The target is Ran GTPase-activating protein (RanGAP) from Fuerstiella marisgermanici.

Target sequence: MRWPWGEGGLNCVQAMPALEMLYLDNSQISDESFSEFAANCSSSNPKLSAVFLENCAITDASKAALLQLVQHPSMSKLRLTGTKISRAVFEELFAAAPELSFSYGIGGGAEE

Starting minibinder: MIRFIELDNGDILAVYDRDGKQKAFFLNEKAYKKVLKEVLGLNPDDEEDAKIIEEIIEKVKSQ

The two are predicted to dock like this:
């Protein structure tokens, strides 16, 4: 291991300047790991345009990180369906970046 | 074209490079089939894509 700082977060992504899409659906990413990623992504991942967090357990503690992410100049898509983000936080994200393609919801009930 | 990065917590981040574009995804037994077909757009009838599919499946099973 070349980087002793990698305690299970997304630190390896910081070495990927060509990264365009990050698919974290159904992962166990924490609010802390997501925040670290978001704080560095505008400089480390200038081409990043889509982040998928569907069914991840991030909470309103990630509000600041999500606000950083939606303000990333290349960002066009953020998928939040099935997260623990409140509607109030989602409305703040939408107000900050109304042009982004969002998904949001508590997940549909599977009624069959 | 596909690389695997092992994280400190045992999770694996797969990195797919094609045409100068990178896509990264957690290797997840629950969702890897969706990633192969819908996210990466791999065609199992294409010989090169079939090899990439096998590498991903083998890595998932070695977990």
């Amino acid at each position: 291991m070349r980087w002793p700082w990698g305690e299970g977060g997304l630190n390896c992504v910081q070495a990927m300047p060509a990264l365009e899409m990050l698919y974290l659906d159904n992962s166990q990413i924490s609010d802390e790991s997501f925040s670290e990623f978001a704080a560095n992504c505008s400089s480390s991942n200038p081409k990043l345009s889509a982040v998928f967090l569907e069914n991840c357990a991030i909470t309103d503690a990630s509000k600041a990180a999500l606000l950083q992410l939606v303000q990333h100049p290349s960002m066009s898509k953020l998928r939040l369906t099935g997260t623990k983000i409140s509607r109030a936080v989602f409305e703040e994200l939408f107000a900050a970046a109304p042009e982004l393609s969002f998904s949001y919801g508590i997940g549909g009930g599977a009624e069959e | 074209m596909i690389r695997f990065i092992e994280l400190d917590n045992g999770d694996i981040l797969a990195v797919y490079d094609r045409d100068g574009k990178q896509k990264a995804f957690f290797l997840n037994e629950k969702a890897y089939k969706k990633v192969l077909k819908e996210v990466l757009g791999l065609n199992p009838d294409d010989e090169e894509d079939a090899k990439i599919i096998e590498e991903i499946i083998e890595k998932v099973k070695s977990q």

All structures and changes in binding described here are computed predictions, not measurements.

Q: What happens when the starting binder receives D8S, K23Q and A24F?

A: The variant is a poorer predicted binder and is dropped. Originally, binder D8 touches target G6, K23 lies against target M21, and A24 forms backbone hydrogen bonds with target M21 and Y23. The variant has no reliable pose, so the responsible mutation is unclear.

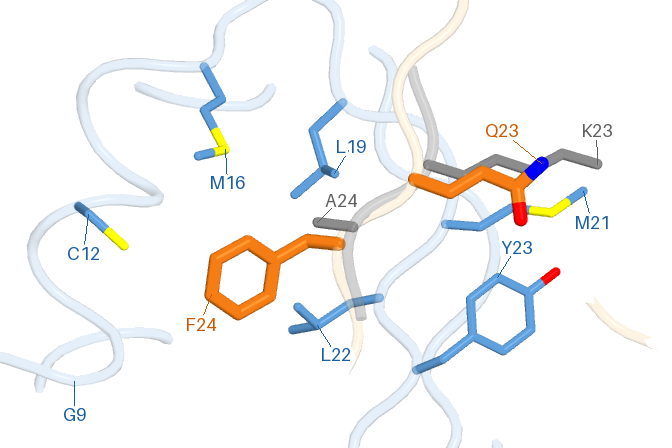
A24F and K23Q near target M16, L19, M21, L22 and Y23, with old side chains gray, new ones orange and target residues blue. In every panel, a dashed line is a polar contact in that particular model; some don't hold up in repeat predictions, and the text doesn't count them.

Q: How does D8S fare alongside Q22Y and V39L?

A: The predicted effect is negative. In the parent sequence, Q22 contacts target A18 and L19 and pairs its backbone with target E20 and M21, while V39 rests on target Y23. Larger side chains might crowd these sites, but the variant cannot be placed with confidence.

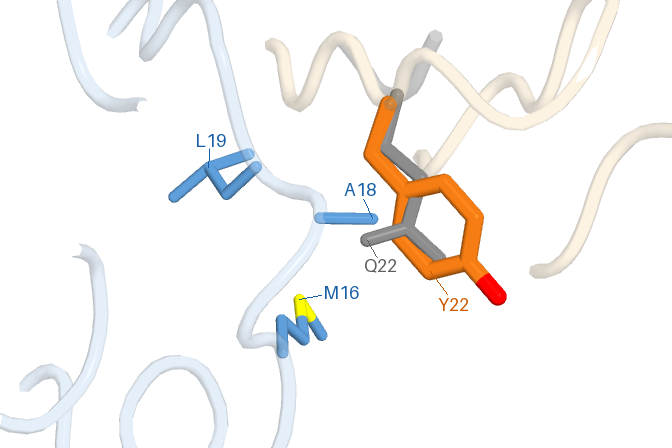
Q22Y beside target M16, A18 and L19.

Q: What about Q22N with N28H?

A: The pair is predicted to diminish binding. Asparagine shortens the binder's Q22 side chain, and histidine replaces a loop residue that only grazes target D25 and N26. Again no dependable pose emerges. Losing glutamine may matter, but neither substitution at position 22 is tested alone.

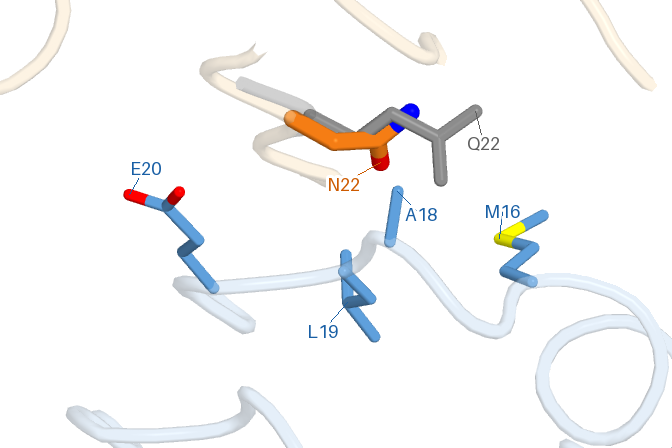
Q22N beside target M16, A18, L19 and E20.

Q: What does F26L do in the binder's third strand?

A: It is predicted to boost binding greatly, and the variant becomes the parent sequence. Leucine keeps the backbone hydrogen bond to target Y23 and the contact with target S27, while trading contact with target L24 for target W5. Binder N9 and D11 also gain hydrogen bonds to W5. The smaller, still hydrophobic side chain may leave room for that tryptophan to settle against the binder.

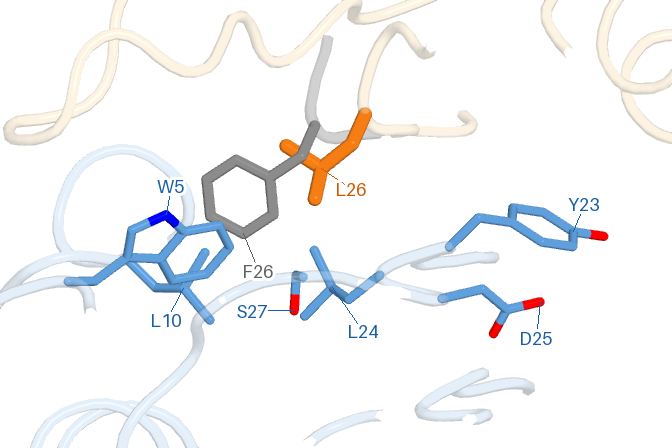
F26L among target W5, Y23, L24 and S27.

Q: What comes of adding E6R, I12T and A24V?

A: Predicted binding is about the same, and the parent sequence stays. Binder positions 6 and 12 make no steady target contact before or after. V24 keeps alanine's backbone bonds and reaches target M16, L19 and L22, but binder L26 loses contact with target W5. The gain and loss may offset each other.

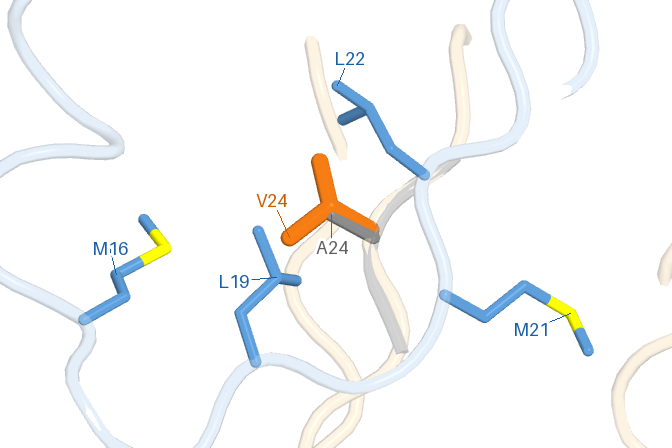
A24V facing target M16, L19, M21 and L22.

Q: And if A24V is paired with K61M?

A: This variant is a poorer predicted binder. V24 again adds contact with target M16, L19 and L22, while position 61, in the binder's second helix, has no lasting contact as either residue. Binder N9 loses its hydrogen bond to target W5, which may outweigh the added packing.

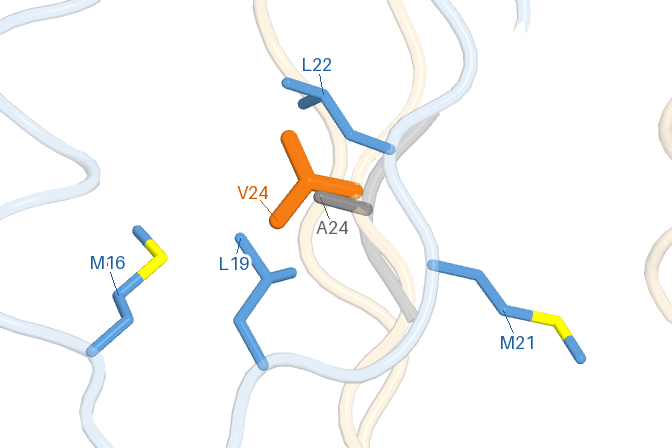
A24V with target M16, L19, M21 and L22.

Q: How do E6R, A24V and A31M act together?

A: Their predicted effect is negative. R6 stays clear of the target, V24 touches target L19 and L22, and M31 newly reaches target Y23 from the binder's first helix. However, binder N9 loses its hydrogen bonds to target W5 and the W3 backbone. Each V24 variant loses some contact with W5, suggesting that bulk here disturbs the fit nearby.

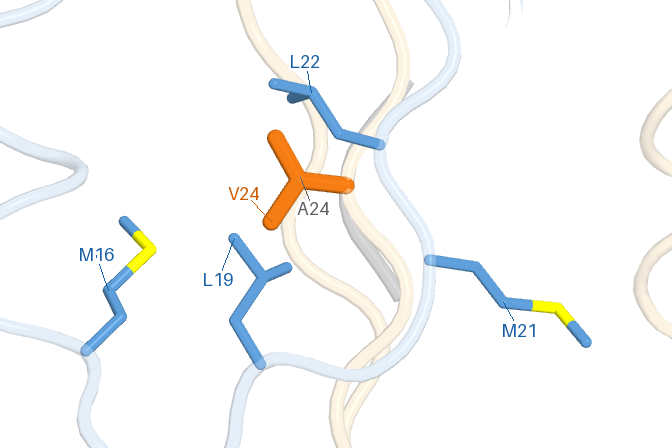
A24V next to target M16, L19, M21 and L22.

Q: What follows from G10A, A24L and V39A?

A: The variant is a far poorer predicted binder. A10 brushes target R2, L24 adds contact with target M16 and L22, and A39 still touches target Y23. Binder I5, E6 and D8 gain contacts with target W3, but N9 loses its hydrogen bonds to target W3 and W5, and D11 its bond to W5. This target loop appears to rearrange, though no single mutation can be blamed.

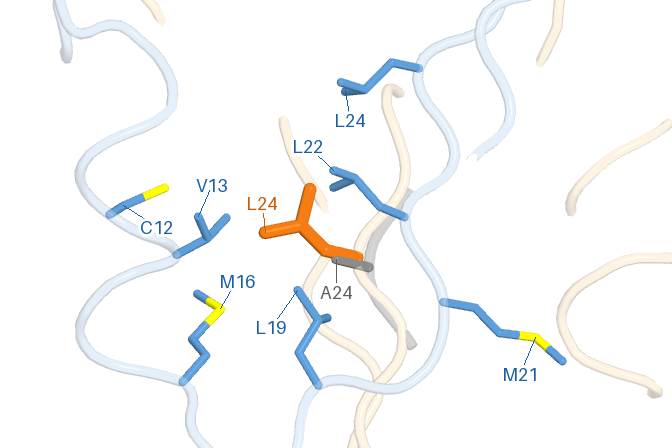
A24L among target C12, V13, M16, L19 and L22.

Q: What is the effect of N9W alone?

A: It is predicted to diminish binding sharply. From a binder loop, N9 nestles against target W3 and W5, hydrogen bonding to the backbone of W3 and to W5. Tryptophan is much bulkier and cannot reproduce an amide's bonding pattern, which plausibly explains why no convincing pose is found.

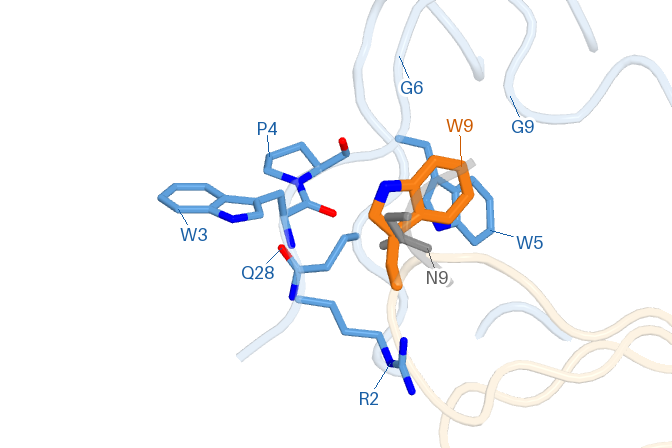
N9W laid onto the earlier design's pose, near target W3, P4, W5 and G6.

Q: How does the binder respond to K21L, K23R and L40K?

A: The predicted effect is positive, and all three are carried forward. L21 lies against target E20 as lysine did, R23 extends its contact from target M21 to Y23, and position 40 remains without a steady contact.

The pose also shifts. Binder K61 now meets target Y23 and D25 and hydrogen bonds to the D25 backbone. Meanwhile, binder I5 leaves target C12, and the bonds from N9 to target W3 and from D11 to target W5 disappear. Recruiting the second helix may explain the gain, but the mutations' separate contributions are unknown.

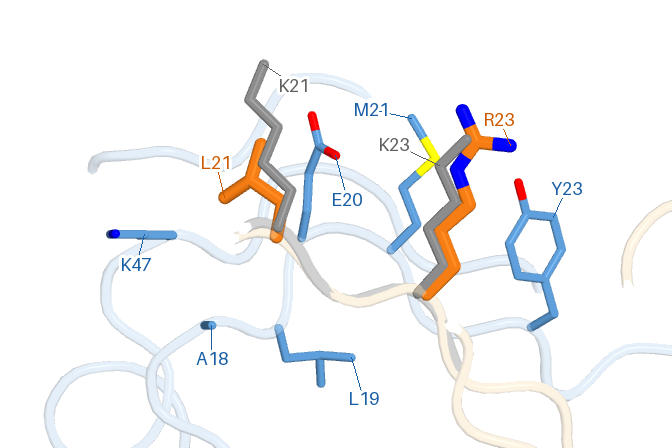
K21L and K23R beside target E20, M21, Y23 and K47.

Q: What do D8K, D11N and K61M do to this parent sequence?

A: Predicted binding is essentially unchanged, so they are not kept. Binder D8 had a backbone bond to target W3 and contact with P4, whereas K8 only skims that loop. N11 loses a faint contact with target W5. M61 gives up the hydrogen bond to target D25 but retains the packing on target Y23 and D25 and its backbone bond to target N26.

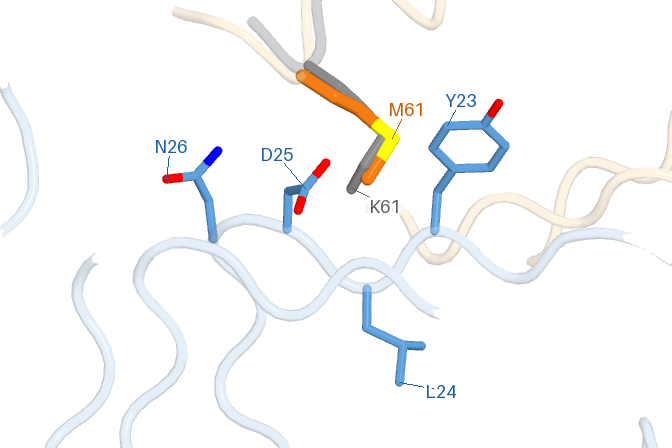
K61M near target Y23, D25 and N26.

Q: What happens with the isomer swap L21I?

A: It is predicted to diminish binding. Both side chains rest on target E20, and binder R23 even gains a hydrogen bond to target Y23, so the contacts do not explain the result. Isoleucine branches closer to the backbone and may fit less comfortably.

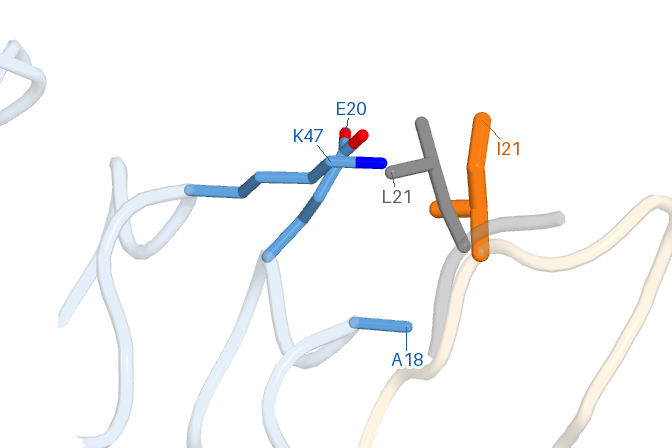
L21I beside target A18, E20 and K47.

Q: What about E6R combined with E58K?

A: The variant is a better predicted binder and becomes the parent sequence. R6 gives up glutamate's contact with target R2 and its backbone bond to target W3. In the binder's second helix, K58 newly lies against target Y23, while binder R23 leaves that ring. Lysine's long chain suits an aromatic surface, and the added positive charge may suit this acidic target, but neither mutation is tested alone.

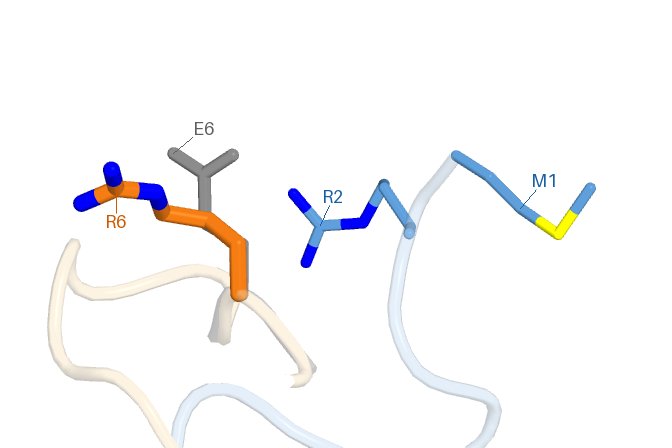
E6R near target M1 and R2.

Q: How does F25N fare in the binder's third strand?

A: Its predicted effect is negative. N25 still touches target Y23, but binder Q22 loses its backbone bond to target M21, L26 leaves target S27, and K61 leaves target Y23. New contacts from binder L21 to target K47 and a salt bridge from R23 to target E20 do not compensate. The phenylalanine ring probably supports the surrounding interface better than a small polar amide can.

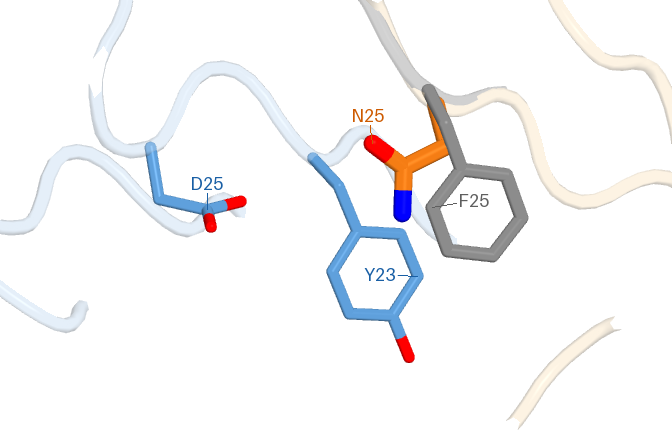
F25N beside target Y23 and D25.

Q: What is the result of L7R with D8L?

A: The variant is a poorer predicted binder. Binder L7 packs against target G9 and C12, whereas R7 touches target G8 and hydrogen bonds to the backbone of G8 and G9. Binder D8 now forms a salt bridge with target R2, while L8 only grazes target W3, P4 and W5. Losing either the hydrophobic contact or the charge pair could be responsible.

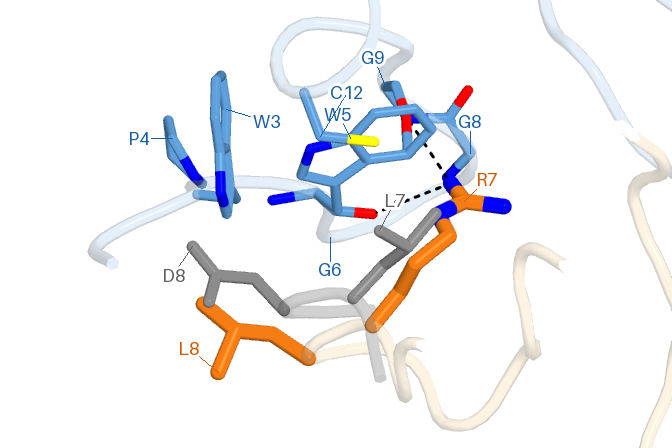
L7R and D8L near target W3, P4, W5, G8, G9 and C12.

Q: What does K61M do by itself?

A: The predicted effect is neutral, and lysine stays. M61 loses the hydrogen bond to target D25 but preserves the packing on target Y23 and D25 and the backbone bond to target N26. Binder L21 also picks up target K47. A long side chain seems sufficient at position 61, charged or not.

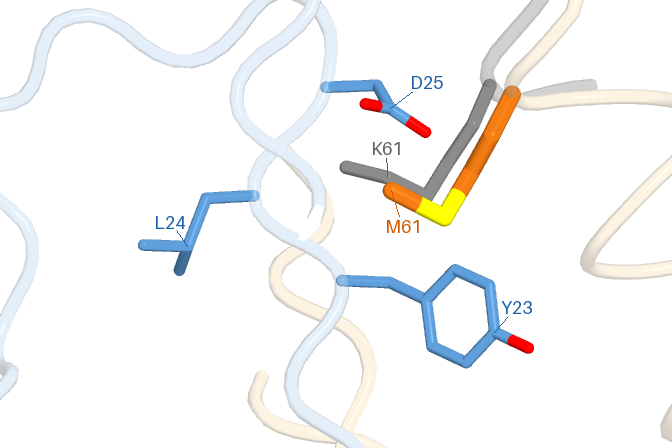
K61M alongside target Y23, L24 and D25.

Q: What does D45N do in a binder loop?

A: It leaves predicted binding about the same and is not kept. Neither residue makes steady contact with the target, which likely explains why removing this charge matters little.

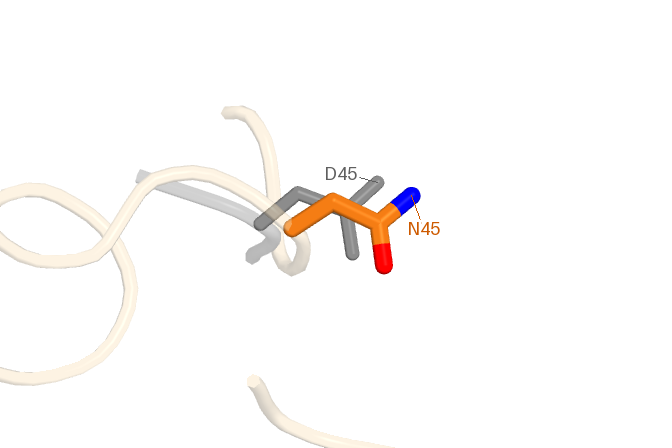
D45N, with no target residue close enough to be drawn.

The best design carries E6R, K21L, K23R, F26L, L40K and E58K. It is a far better predicted binder than the start, with a confidently modelled interface.

Final sequence: MIRFIRLDNGDILAVYDRDGLQRAFLLNEKAYKKVLKEVKGLNPDDEEDAKIIEEIIKKVKSQ

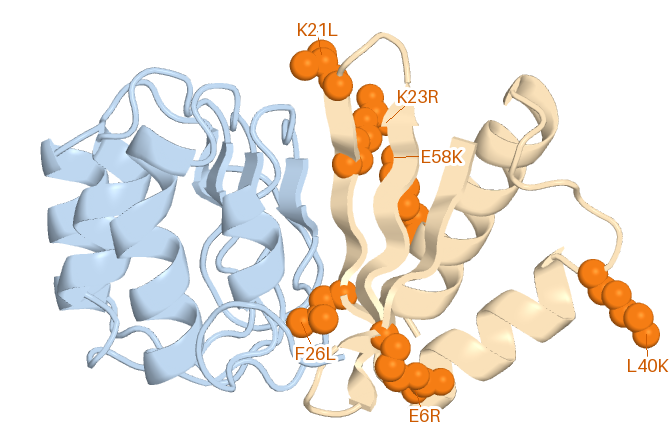
The final complex, with the target pale blue, the binder pale orange and side chains that differ from the start as orange spheres.

The predictions favor a binder strand whose residues 22, 24 and 26 pair through their backbones with the target's A18 to Y23 stretch. Along it, they prefer leucine over isoleucine at 21, an aromatic ring at 25, and leucine over phenylalanine at 26. Glutamine at 22 and alanine at 24 are worth keeping, although their replacements are only tested in combinations. Binder R23 covers target M21, while F25 and the long side chains at 58 and 61 gather around target Y23, with methionine serving as well as lysine at 61.

Near the target's N-terminus, the predictions favor hydrophobic L7 against target G9 and C12, acidic D8 near target R2, and a small polar residue at 9. They argue against tryptophan at 9, asparagine at 25, and enlarging position 24 merely to add contacts.